User: What is the target, and where does the nanobody sit on it?

Target: MKESRVRLSEKTDESLYEIHDYLTLSGSNVDLASAFVAGLGNYMEKALSFFPGRFPLYKGNIRRAVYPKNTNYLICFEINEDSAEVFVLDVVNARRYTRYKDLM

Starting nanobody: EVQLVESGGGVVQPGRSLRLSCAASGFRLLFASMHWVRQAPGKGLEWIGNINANGKTNYNPSLKSLVTISRDDSTNTLYLQMNSLRAEDTAIYYCARSYSLFDTDPNPGDFRSWGKGTLVTVSS

Model: The target is ParE, the toxin of a type II parDE toxin-antitoxin system from an unclassified Candidatus Kentron. The modelled site spans a strand from R5 to L8 and helical stretches from E10 to D21 and S34 to E45.

Nothing here is measured in a lab: structures and outcomes both come from a model's predictions of the interface. Numbering is sequential along each chain and follows no antibody scheme. Each trial is compared with the baseline, the best design so far.

User: What do the nanobody swaps G26R and L101V do?

Model: The pair is predicted to weaken binding. G26 in CDR1 has no steady contact, while L101 in CDR3 rests against target L8. The variant cannot be placed reliably, leaving the cause unclear.

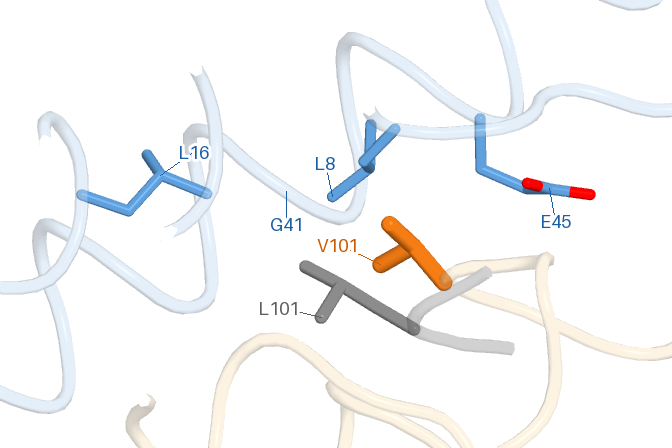
L101V near target L8, L16, G41 and E45, with the old side chain gray, the new one orange and target residues blue. Throughout, dashed lines are the polar contacts of just the one model drawn; a bond that most other predictions lack is treated as absent in the text.

User: What about F102K?

Model: It is expected to hurt. F102 in CDR3 lies across target G41, N42 and E45, and the lysine variant has no dependable pose. This baseline may rely on the ring to cover that helix patch.

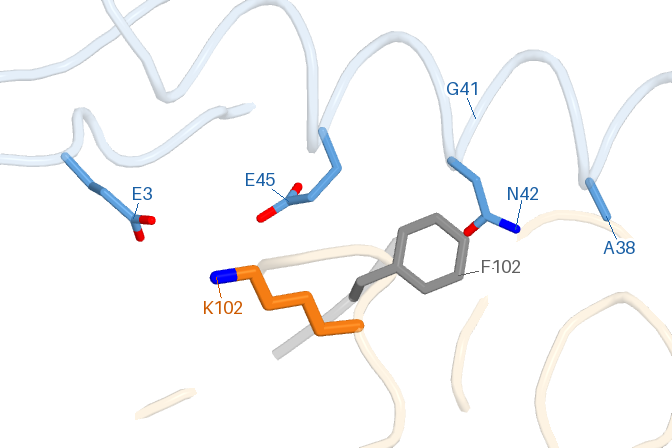
F102K beside target G41, N42 and E45.

User: And F31L with T104D?

Model: Predicted binding is about the same, so neither stays. In CDR1, L31 keeps target Y17 and V37 and trades H20 for L16. Binder position 104 makes no lasting contact either way. A hydrogen bond forms from binder L101's backbone to target E45, while one from binder R112 to target L8 disappears.

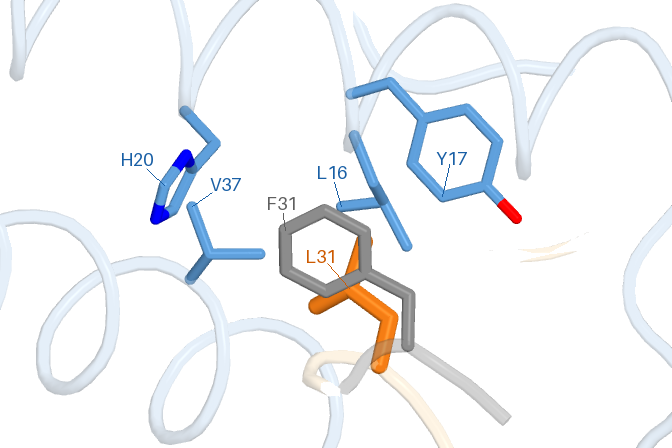
F31L among target L16, Y17, H20 and V37.

User: How does N54D fare with F102K?

Model: This variant is predicted to bind worse. N54 in CDR2 has no steady partner, F102's ring is again removed from the target helix, and no reliable pose emerges.

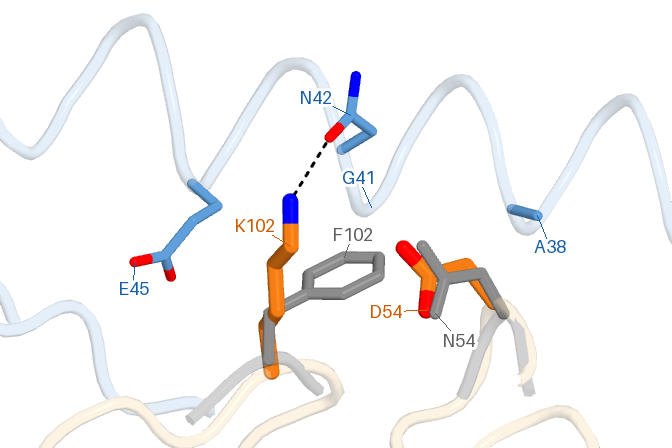
F102K and N54D with target A38, G41, N42 and E45.

User: What if F31L comes with Y99W?

Model: The pair is predicted to bind better and joins the baseline. L31 again meets target L16, Y17 and V37. In CDR3, W99 lies against target R7 as the tyrosine does, but lacks its backbone hydrogen bond with target L8. These contacts do not explain the gain.

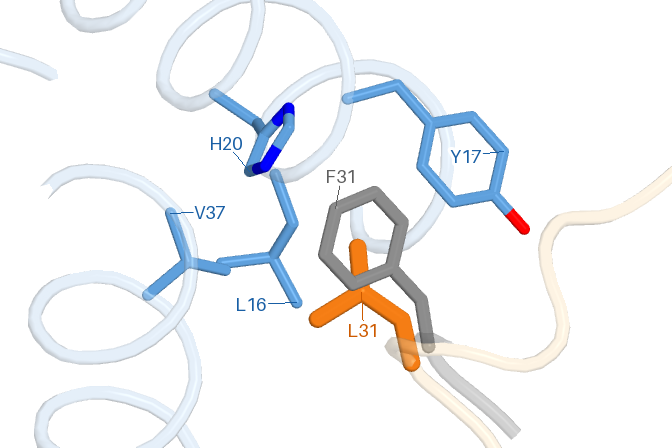
F31L with target L16, Y17, H20 and V37.

User: What comes of R28F, A53F and S100E?

Model: Together they are predicted to stabilize the complex, and all carry forward. The pose shifts. In CDR1, position 28 gives up its salt bridge to target D21 and sets a ring against Y17 and H20. In CDR2, the previously unengaged position 53 now covers target G41, N42 and E45. In CDR3, S100 only grazes target V6 and E45, whereas E100 forms a salt bridge with target R5. Burial and charge pairing may both contribute, but no swap is isolated.

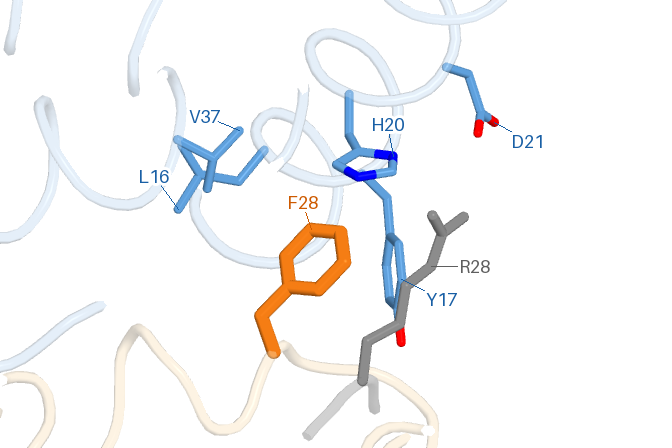
R28F near target Y17, H20 and D21.

User: And G26P with L101K?

Model: Predicted binding weakens sharply. P26 touches target Y17 but loses glycine's backbone hydrogen bond to it, and binder F27 loses its own. K101 touches target L8, giving up leucine's packing against V6 and E45 and its backbone pairing with V6. Proline may constrain the loop, and lysine may suit this partly nonpolar spot poorly.

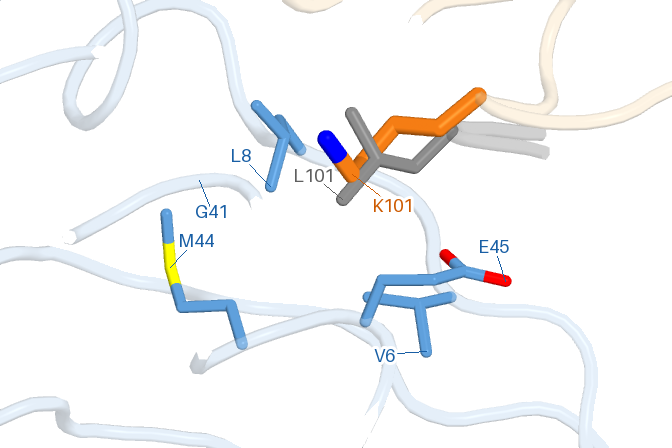
L101K among target V6, L8, M44 and E45.

User: What does F28N do?

Model: It is expected to hurt badly, and the variant has no trustworthy pose. A small polar amide probably cannot replace the ring's packing against target Y17 and H20.

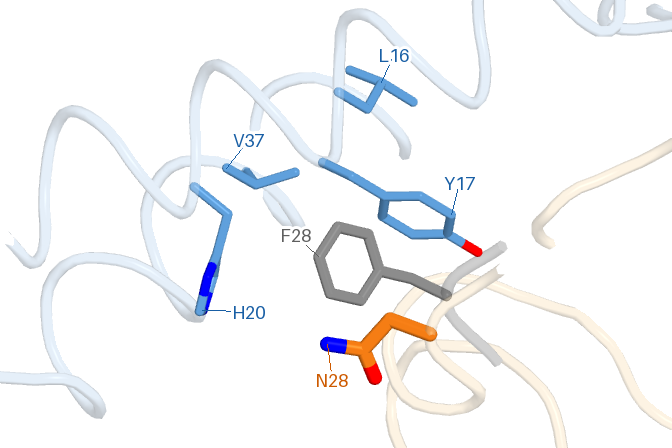
F28N beside target L16, Y17, H20 and V37.

User: How about W99M and R112K?

Model: They are predicted to destabilize the complex. M99 still touches target R7. In CDR3, K112 keeps arginine's salt bridge to target D13 and hydrogen bond to the L8 backbone, so the contacts leave the loss unexplained.

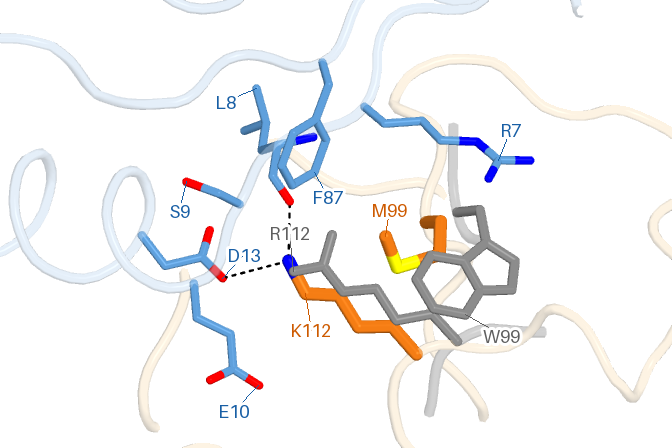
R112K and W99M with target R7, L8 and D13.

User: What happens with L30D?

Model: The design is predicted to bind far worse. L30 in CDR1 sits on target V37 and A38, and the variant cannot be placed with confidence. Burying a carboxylate against those nonpolar side chains is probably costly.

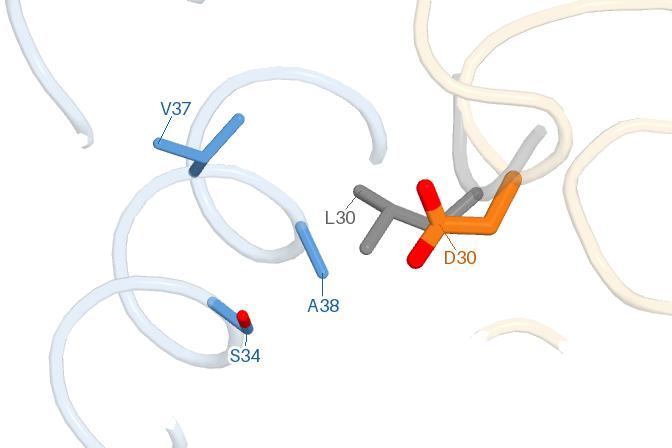
L30D near target S34, V37 and A38.

User: And L30I with R97G?

Model: This trial is predicted to weaken binding greatly, with no reliable pose. Isoleucine changes the shape facing target V37 and A38, while glycine removes CDR3 residue R97's salt bridge to target D13. Either could be responsible.

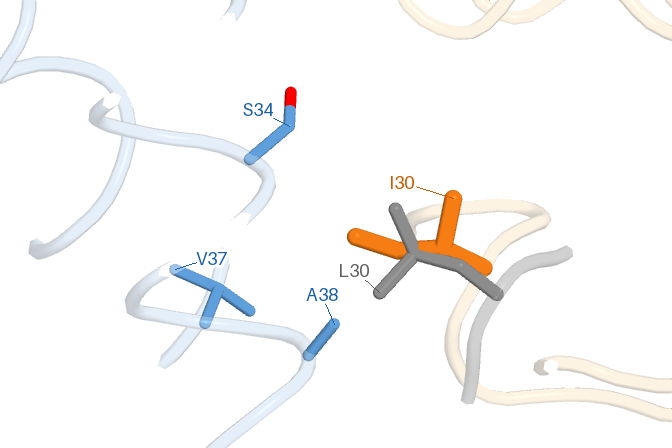
L30I beside target S34, V37 and A38.

User: What about F28Y, L30V and L101I?

Model: They are expected to hurt severely. The original residues meet target Y17 and H20, V37 and A38, and V6 and E45, respectively, and the variant's placement is uncertain. Each swap is chemically mild, which suggests that exact shape matters somewhere among them.

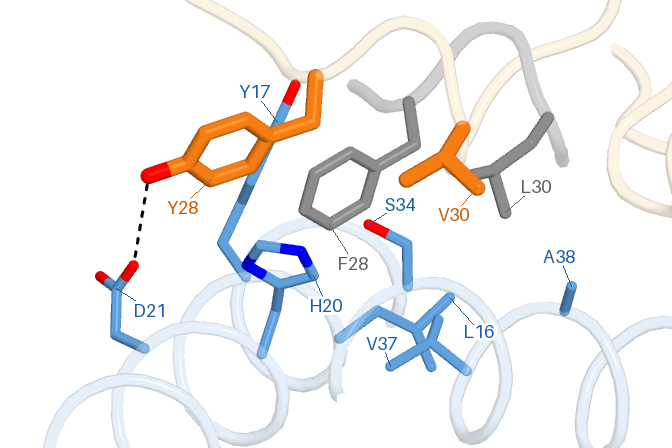
F28Y and L30V with target Y17, H20, V37 and A38.

User: What does F28R do?

Model: Restoring the starting arginine is predicted to destabilize the complex greatly. The ring against target Y17 and H20 is gone, and no convincing pose remains. Arginine reaches target D21 in the earlier pose, but the shifted arrangement seems to depend on ring packing.

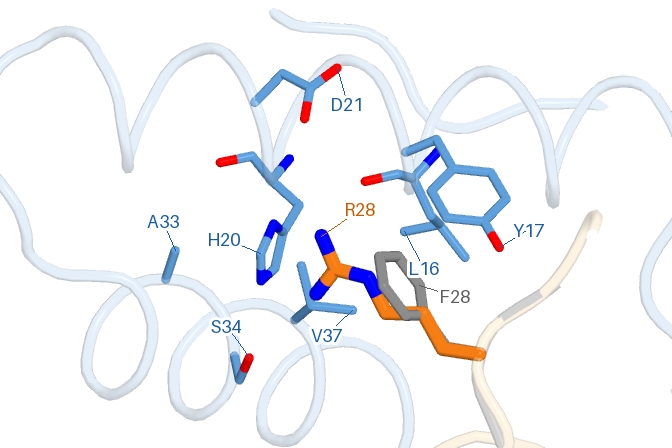
F28R laid onto the earlier design's pose, near target Y17, H20 and D21.

User: How does F102K fare on this baseline?

Model: Here it is predicted to strengthen binding, and it stays. K102 keeps contact with target E45 and adds a salt bridge to it, although the backbone hydrogen bond to target K2 and binder R112's bridge to target D13 are lost. With binder F53 now covering target G41 and N42, position 102 is plausibly free to trade its ring for a charge.

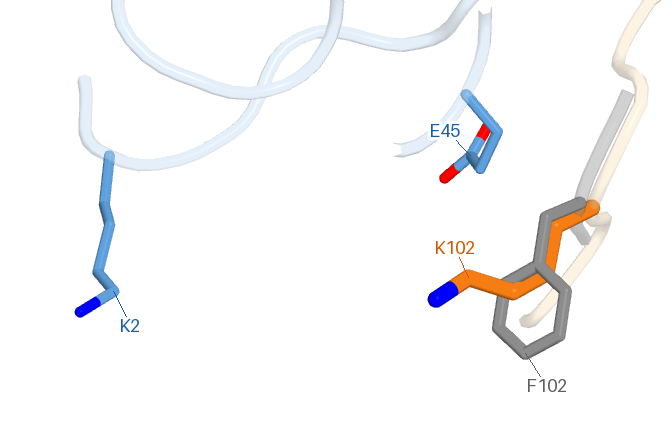
F102K with target K2 and E45.

User: And F28Y, W99S and E100S?

Model: The combination is predicted to bind worse. Y28 keeps target Y17 and H20, and both serines hydrogen-bond to target R5, but E100's salt bridges to target R5 and R7 vanish. Bridges gained from binder D103 to target R5 and binder R112 to target D13 apparently do not compensate. No single swap can be blamed.

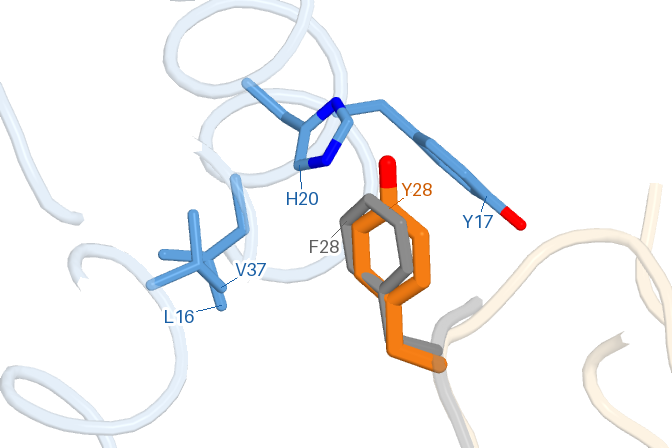
F28Y among target L16, Y17, H20 and V37.

User: What do W99K and E100Y do?

Model: They are expected to help, and both enter the baseline. K99 stays against target R7. Y100 gives up glutamate's salt bridges but lies along target R5, R7 and E85, hydrogen-bonding to E85 in another strand. Binder D110 and R112 gain bridges to target R5 and D13, respectively. Tyrosine may suit this mixed-charge surface, though its share is not isolated.

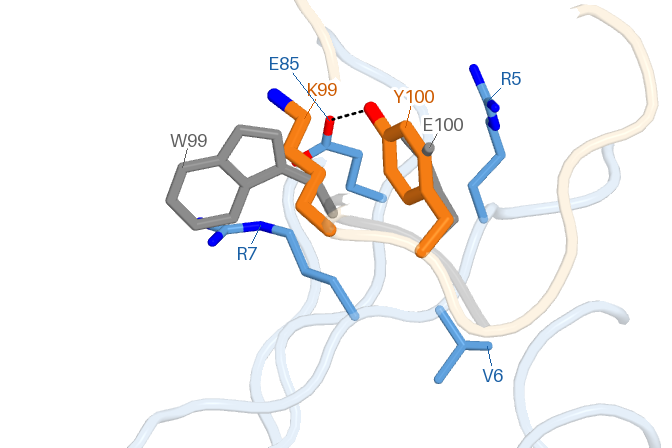
E100Y and W99K with target R5, V6, R7 and E85.

User: How about K99L with Y100M?

Model: Binding is predicted to be much weaker. The pose shifts, and L99 leaves target R7 for L8, E10 and D13. M100 touches target R5, V6 and R7 but loses E85. Binder F28 loses target L16 and V37, while binder R112 approaches the like-charged target R7. Lost contacts and repulsion may both play a part.

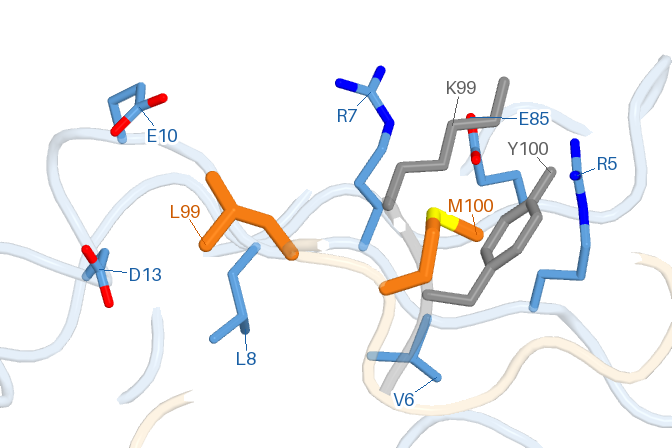
Y100M and K99L with target R5, R7, L8, D13 and E85.

User: Which design is best overall?

Model: It carries R28F, F31L, A53F, Y99K, S100Y and F102K. It is predicted to bind far better than the start, with a confidently modelled interface.

Final nanobody: EVQLVESGGGVVQPGRSLRLSCAASGFFLLLASMHWVRQAPGKGLEWIGNINFNGKTNYNPSLKSLVTISRDDSTNTLYLQMNSLRAEDTAIYYCARSKYLKDTDPNPGDFRSWGKGTLVTVSS

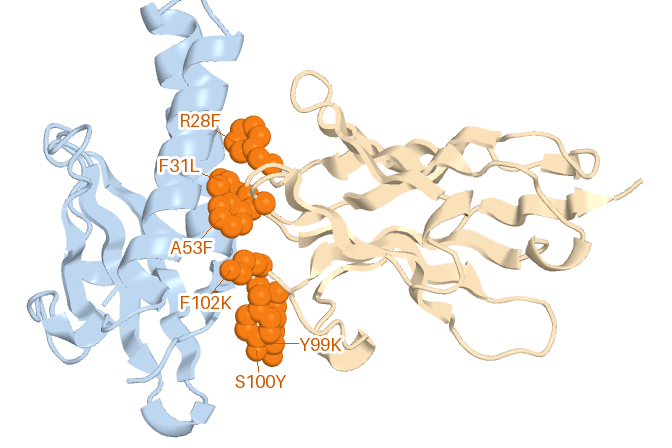
The whole final complex, with the target pale blue, the binder pale orange and side chains that differ from the start as orange spheres.

User: What does this target want from a binder?

Model: On the helices, the predictions favor nonpolar cover: binder F28 against target L16, Y17, H20 and V37, leucines at binder 30 and 31 around target V37, and binder F53 over target G41, N42 and E45. Single swaps give the clearest support to F28 and L30.

Along the strands, they favor binder Y100 across target R5, R7 and E85, with binder L101 pairing its backbone with target V6. Binder position 99 touches target R7 with varied side chains. Complementary charges complete the interface: binder R97 and R112 at target D13, and binder D103 and D110 at target R5. Lysine at binder 102, beside target E45, is favored only in the later background that includes F53.

The predictions argue against asparagine or arginine at binder 28 in the shifted pose, and against aspartate at 30. With less certainty, because the swaps come in groups, they also discourage replacing binder G26, R97, Y100, L101 or R112, or putting beta-branched side chains at 30.